The target is xanthine phosphoribosyltransferase from Erysipelotrichaceae.

Target sequence: MVYACSDGSGESSKQPEACSVKRGNTMEELKRIIEEKGKVLSDQVLKTDSFLNHSVDPVLMDHIGRDFAGHFRDDGITKVITIESGGIAPALATAMHLGVPMVFVKKARPVTMTAPLTATVHSFTKNRDYELCVEQGLIKAEDHVLFIDDFLANGDAFKGILTLLDQAQAHLAGAGICIEKSWQHGRKTIRDLGIPLYVLASVKSMSEDGIVWDEPDQ

Starting minibinder sequence: DEDEEQYKSVEKELPLTKKEGGKEIYIGKLTLDKSSFNEEFLITLASWLMREKKGGLLTDKEREEAKKIIEEFMETKEFKEAKKEILSQ

Predicted complex (target, then binder):
Amino acid sequence: MVYACSDGSGESSKQPEACSVKRGNTMEELKRIIEEKGKVLSDQVLKTDSFLNHSVDPVLMDHIGRDFAGHFRDDGITKVITIESGGIAPALATAMHLGVPMVFVKKARPVTMTAPLTATVHSFTKNRDYELCVEQGLIKAEDHVLFIDDFLANGDAFKGILTLLDQAQAHLAGAGICIEKSWQHGRKTIRDLGIPLYVLASVKSMSEDGIVWDEPDQ
Amino acid sequence: DEDEEQYKSVEKELPLTKKEGGKEIYIGKLTLDKSSFNEEFLITLASWLMREKKGGLLTDKEREEAKKIIEEFMETKEFKEAKKEILSQ
Repeated sequence: MVYACSDGSGESSKQPEACSVKRGNTMEELKRIIEEKGKVLSDQVLKTDSFLNHSVDPVLMDHIGRDFAGHFRDDGITKVITIESGGIAPALATAMHLGVPMVFVKKARPVTMTAPLTATVHSFTKNRDYELCVEQGLIKAEDHVLFIDDFLANGDAFKGILTLLDQAQAHLAGAGICIEKSWQHGRKTIRDLGIPLYVLASVKSMSEDGIVWDEPDQ
Repeated sequence: DEDEEQYKSVEKELPLTKKEGGKEIYIGKLTLDKSSFNEEFLITLASWLMREKKGGLLTDKEREEAKKIIEEFMETKEFKEAKKEILSQ
């Protein structure tokens, strides 16, 4: 039987396995669901449409949000930020557990956005620039912001978020990522800036034979 | 709506410094990759490093200084060599 390590449990503090299992409970659940419902389309592409970023499993999202909120509980988070659309569900669930607002950045400026902050991001696949936008005033200098997203690969979206947060002069307390492709540079990009990164499922490689999980980099 | 684009990129680390009173002051280290050569993003990195060093928010003057620092950084031999190497991949 594997025990979950709970806050304030002095009895389990000397049982590293129990503490590790508590921290990895949602991690283990997410990996299992990815193995059961995810589709490896190539060694670079994992399809999660049925539970994460198109059709959303609300029980899984609640568990993910609880885990991210728990990890960042003591960091004074005042706002959660993400990028539409795949990040919205896990970011909202996290914000609900933290009791703070969530803001999502848009990939195109709607007519209702009258005073945007903007950041230009280059698409290497499409060989063109696109613009991340958020209404001015939704993120403030006193905010301690947590970035939550569904996937991390090279971290280009994160760079756009960093640009917007710099314009707002907000504090970035950390990043929580559901699924990381650990062969990509995103982890290094975030950590080289001194930003705490917490990942629920780290993919080392994938093929028609399945997924090889990377070890958590605590 | 893609999660993120997937491409190969070499990374290079360079020091970021500024001149003040004839002295060269270390601000921090930049890790550059293929997507780093947007000047807006480089200014963002400089601003972020300056905030970390100061331990607080930047004034408007300091934000303008970040832009000048990056303009000078982009003219260095080390930056130009790193850019050539990274973009040739």

All structures and binding changes described here are computational predictions, not laboratory measurements.

## Step 1: Y7E+K34M

The starting design serves as the reference. Binder loop residue Y7 lies against the target's F124, N154 and D156 and hydrogen-bonds to the last two, while K34 also touches F124. Computed binding goes down. The pose shifts, and although M34 still meets F124, E7 holds no steady contact. Trading an aromatic ring for a negative charge near D156 is a plausible cause, but the edits are not tested separately.

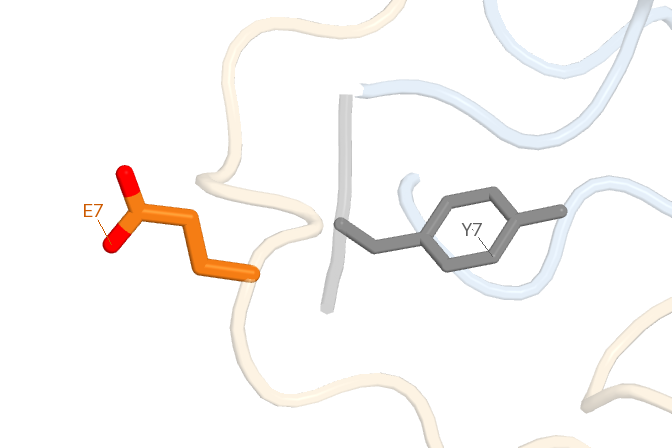
Y7E, with the old binder laid onto the new pose and the old side chain gray, the new orange; target residues, blue in close-ups, are too distant to appear. The close-ups each come from a single predicted structure, whose polar contacts are dashed; the description keeps to bonds found in a majority of the models.

## Step 2: E2D

E2, in the binder's N-terminal loop, has no steady partner on the target. With aspartate there, computed binding is essentially unchanged, and the edit is not kept. D2 hydrogen-bonds to the backbone of target G155, D156 and A157, but binder residues E4 and E5 lose contacts, so gains and losses may cancel.

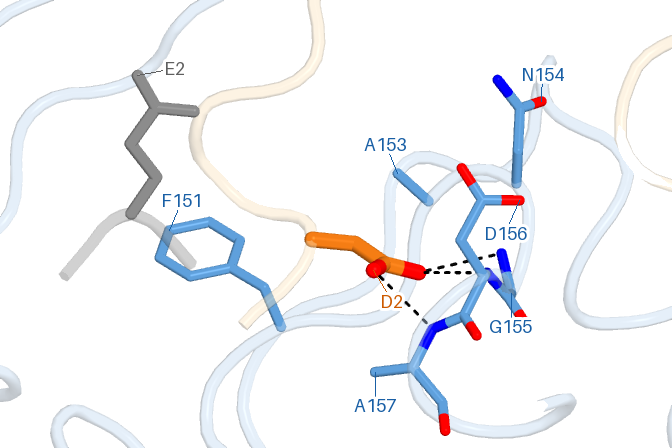
E2D beside target F151 and A153 to A157, with the old binder laid onto the new pose.

## Step 3: L58R

Binder loop residue L58 only grazes the target's Q169. The predicted effect of arginine is strongly negative. R58 forms a salt bridge with target D166 and touches Q169, while the binder's T44 and R51 lose contact with those residues, respectively. The added arginine may crowd a site that is already well served.

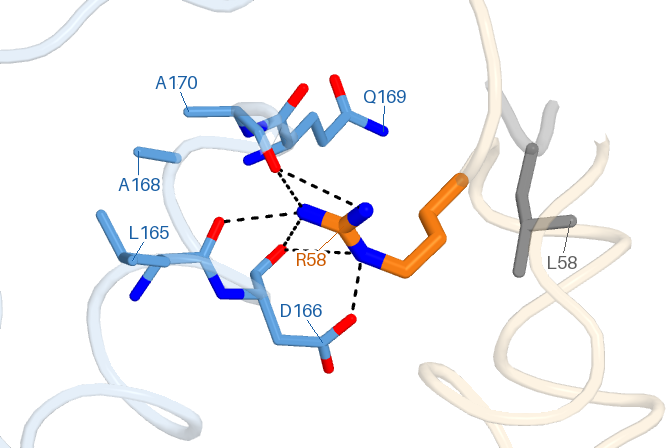
L58R near target L165, D166 and A168 to A170.

## Step 4: R51H

R51, on the binder's first helix, forms a salt bridge with target D166, rests against Q169 and hydrogen-bonds to the A170 backbone. The histidine variant is expected to be a much weaker binder. H51 makes no lasting contact, probably because it is shorter and mostly uncharged.

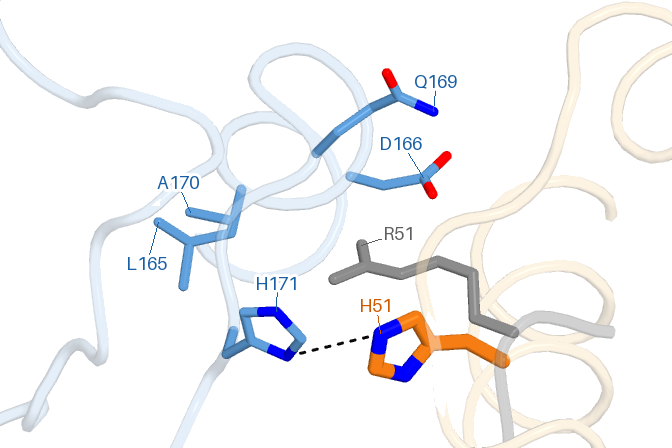
R51H with target L165, D166 and Q169 to H171.

## Step 5: S47W

One helical turn earlier, the binder's S47 brushes target D166. Computed binding goes down with tryptophan. W47 lies against D166, but binder E40 loses contact with target T163. A bulky ring is likely a poor neighbour for a carboxylate and may unsettle the helix's fit.

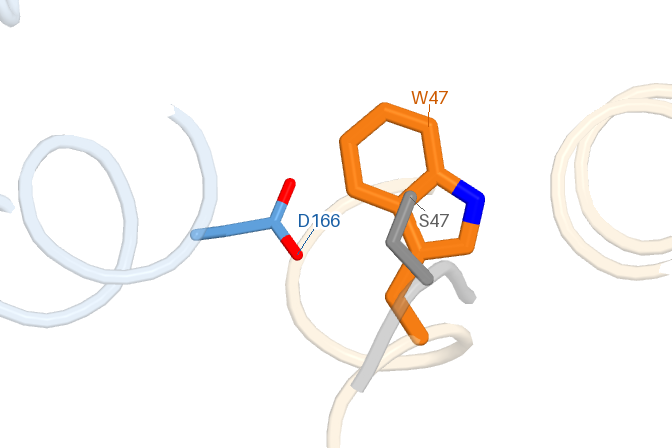
S47W next to target D166.

## Step 6: K34R

This edit exchanges one long, basic side chain for another where the binder's K34 meets target F124. The predicted effect is neutral, and the reference stands. R34 preserves the contact, suggesting that either residue can lie along the aromatic ring.

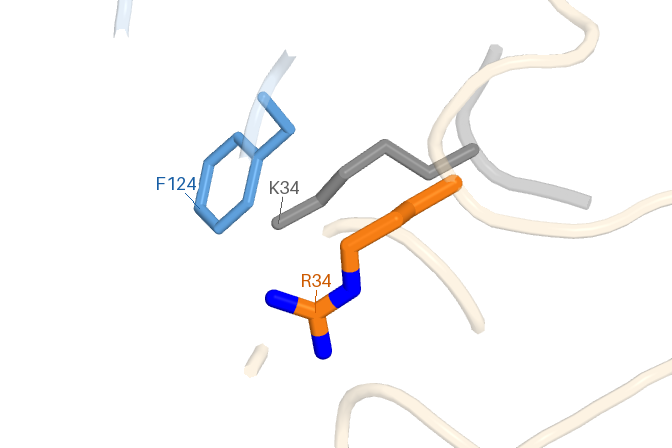
K34R against target F124.

## Step 7: T44Y+L45Y

On the binder's first helix, T44 sits against target L162, T163 and D166 and hydrogen-bonds to T163, while L45 touches L193. The double variant is expected to be a weaker binder. Both tyrosines reach L193, but position 44 loses T163, and binder W48 loses L162. The rings may be too large for this closely fitted face, though neither can be blamed individually.

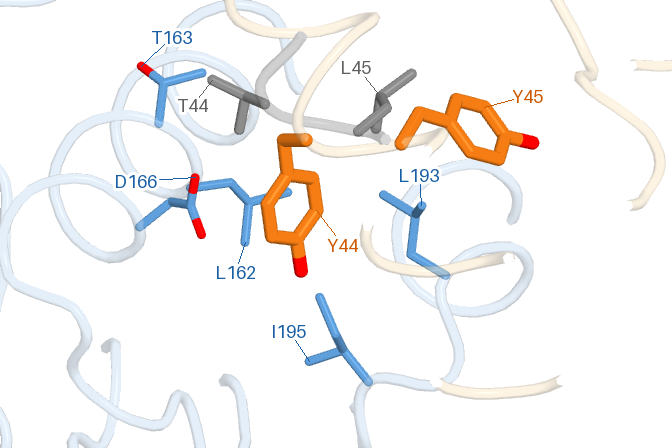
T44Y+L45Y facing target L162, T163, D166, L193 and I195.

## Step 8: E11R+W48F

Binder loop residue E11 touches target H185 and K188, and W48, on the first helix, rests on L162 and L172. Computed binding goes down sharply. R11 gains a salt bridge with target D192, but the pose shifts and F48 lies against L193 and I195 instead. Losing the tryptophan's hydrophobic seat could outweigh the new charge pair, although the paired edits leave this uncertain.

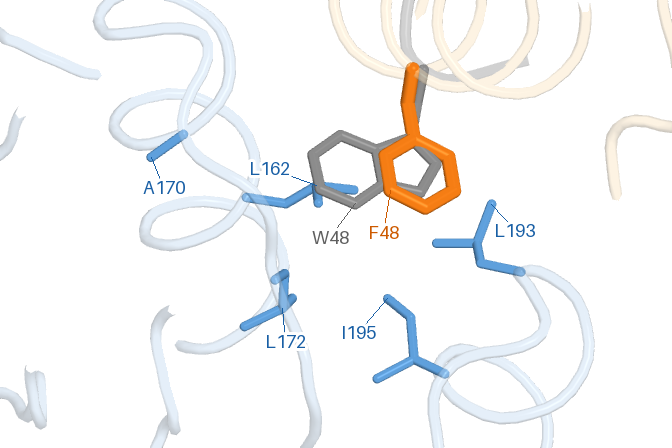
W48F among target L162, A170, L172, L193 and I195.

## Step 9: K34N

The binder's K34, which contacts target F124, now becomes a short, neutral amide. The predicted effect is strongly negative. N34 still touches F124, but the binder's E4 and E5 lose hydrogen bonds to target A153 and S123. Since arginine is tolerated, length or positive charge may matter here, though the local contacts do not explain so large a drop.

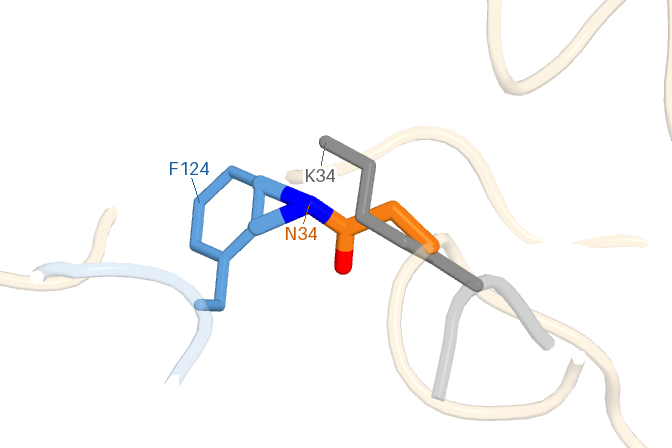
K34N beside target F124.

## Step 10: T44N

This edit alters only T44, the binder residue that hydrogen-bonds to target T163 and touches L162 and D166. The variant is expected to be a far weaker binder. The complex cannot be modelled reliably, so no new contacts can be described. Asparagine can hydrogen-bond but lacks threonine's methyl group and branched shape, which may be needed for a close fit.

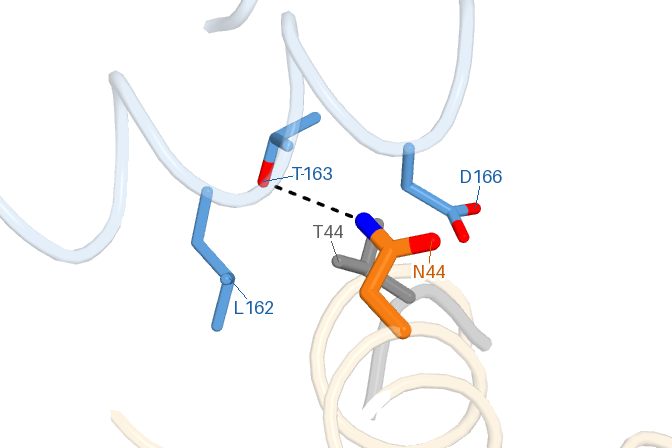
T44N with target L162, T163 and D166.

## Step 11: E40R

E40, on the binder's first helix, hydrogen-bonds to the backbone of target T120 and touches T163. With the charge reversed, computed binding goes down. R40 gives up both contacts and bonds to target Q167 instead. A carboxylate can accept a hydrogen bond from a backbone amide, a role arginine's side chain is unlikely to fill.

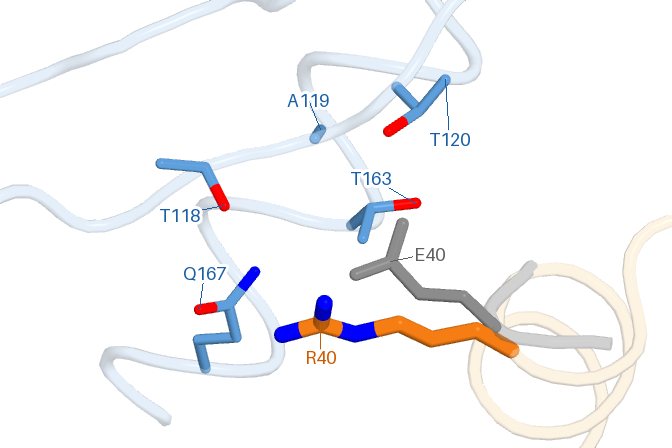
E40R near target T118 to T120, T163 and Q167.

## Step 12: S36A

Binder loop residue S36 makes only marginal contact with target K159. The predicted effect of removing its hydroxyl is negative. A36 has no steady partner, and binder residues E5, E11 and T44 lose contacts. The serine may help shape the loop, since its own contact seems too small to explain the result.

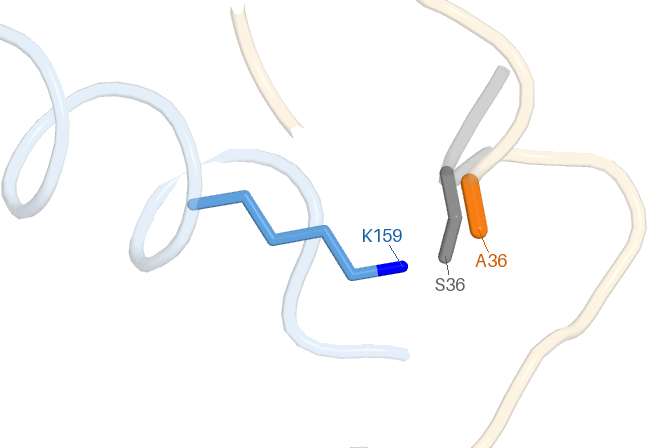
S36A near target K159.

## Step 13: E4Y+E13Y

The binder's E4 hydrogen-bonds to the backbone of target A153 and G155. E13, on the binder's first strand, forms a salt bridge with target K188 but also lies near the like-charged D192. Computed binding goes down steeply. Y4 finds no steady partner, Y13 hydrogen-bonds to K188, and binder E5 loses its bonds to the F124 and T125 backbone. A loosened N-terminal loop is a likely contributor, but the edits cannot be separated.

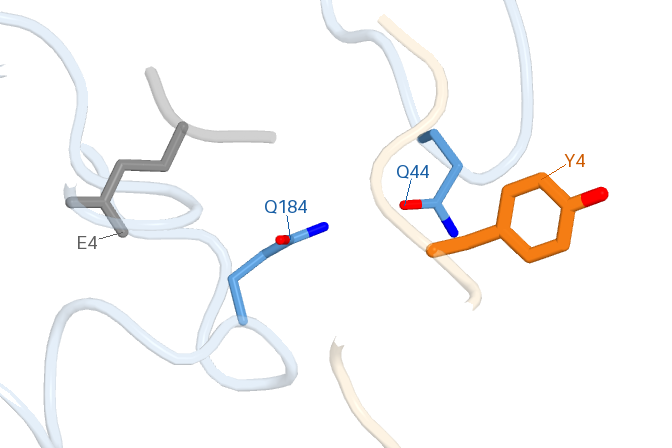
E4Y with target Q44 and Q184, the old binder laid onto the new pose.

## Step 14: L57K

L57, in the loop after the binder's first helix, touches target Q169. The lysine variant is expected to be a stronger binder and becomes the reference. K57 keeps Q169 and also reaches target A141, while binder S47 gains a hydrogen bond to D166. A long, flexible side chain with a polar tip probably suits this edge of the interface better than leucine.

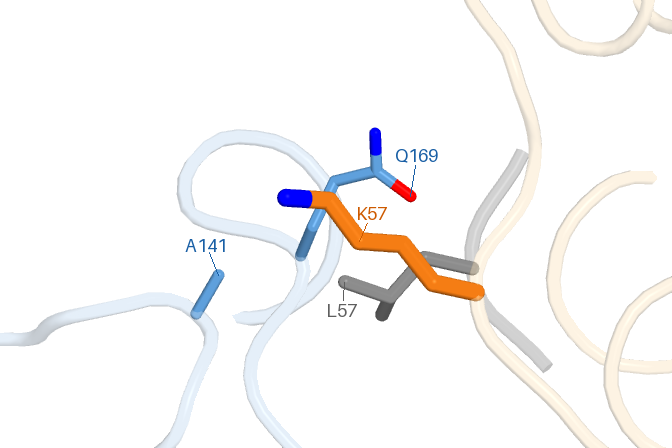
L57K with target A141 and Q169.

## Step 15: T44I

On the new reference, the binder's T44 still touches target L162, T163 and D166 and hydrogen-bonds to T163. Isoleucine keeps the branching but drops the hydroxyl, and computed binding goes down. I44 touches the same residues without the hydrogen bond. Taken with the asparagine and tyrosine variants, this suggests that the site needs both a compact, branched shape and a hydroxyl.

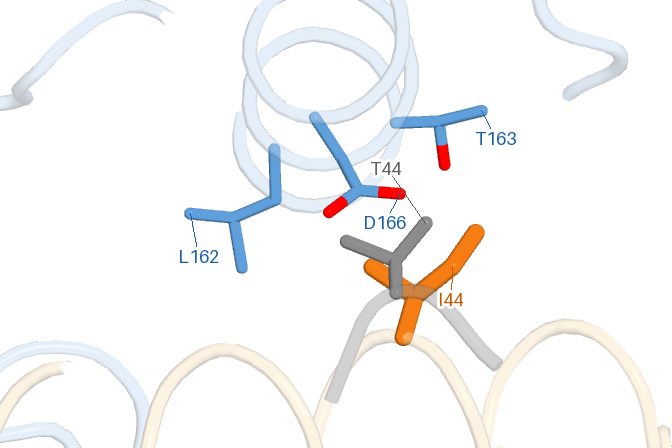
T44I against target L162, T163 and D166.

## Step 16: E2D+E5D

In the reference, binder E2 touches target F151 and hydrogen-bonds to N53, but lies near the acidic D49 and D150. Binder E5 hydrogen-bonds to target S123, F124 and N154. The predicted effect of shortening both is positive, and the variant, which retains L57K, becomes the reference.

D2 leaves the like charges and forms a salt bridge with target K181. D5 keeps its bonds and adds others to the side chain and backbone of T125. The shorter side chains may seat the loop more snugly. E2D alone is neutral in step 2, but on a different reference, so the gain cannot be assigned to E5D alone.

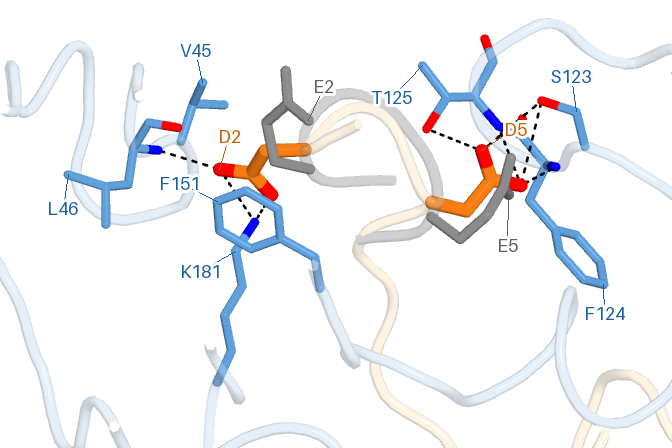
E2D+E5D with target V45, L46, S123 to T125, F151 and K181.

## Step 17: E52Y

E52, on the binder's first helix, just skims target L193. The tyrosine variant is expected to be a much weaker binder and is discarded. Y52 touches target G194, while the distant binder residues D1, D2 and N38 lose contacts. The ring may nudge the binder out of register, though its own contact does little to explain the loss.

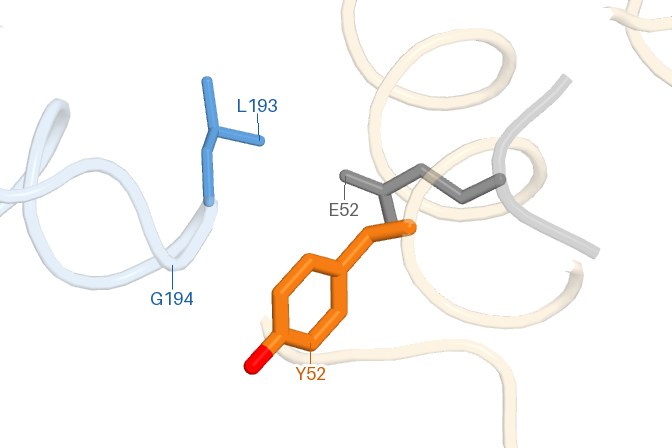
E52Y beside target L193 and G194.

## What the target wants from a binder

The best design is that of step 16, which carries E2D+E5D+L57K and is expected to be a stronger binder than the start.

Final sequence: DDDEDQYKSVEKELPLTKKEGGKEIYIGKLTLDKSSFNEEFLITLASWLMREKKGGKLTDKEREEAKKIIEEFMETKEFKEAKKEILSQ

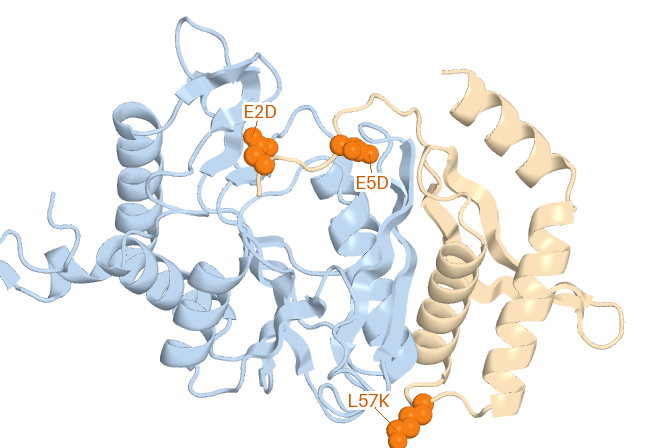
The final complex, with the target pale blue, the binder pale orange and the side chains that differ from the start as orange spheres.

The predictions favor a binder helix fitted closely to the target surface around L162, T163 and D166. On the binder, this means an acid at position 40 for the T120 backbone, threonine at 44 for T163, a small polar residue at 47 and arginine at 51 for D166. Tryptophan at 48 covers target L162 and L172, although it is only changed alongside another edit. Just beyond the helix, lysine is favored over leucine at 57.

The binder's loops carry much of the remaining interface. The models favor aspartates at 2 and 5 as a pair, facing target K181 and S123 to T125, along with lysine or arginine at 34 against F124 and serine at 36. Paired edits also suggest keeping E4 for the target backbone from A153 to A157, and Y7 against F124, N154 and D156.

The predictions argue against bulky aromatics at binder positions 47 and 52, and probably 44 and 45, as well as against arginine at 40 or 58 and short replacements at 34 or 51. A new salt bridge or ring contact is not enough in itself, since several variants gain one, lose established contacts and are expected to bind more weakly.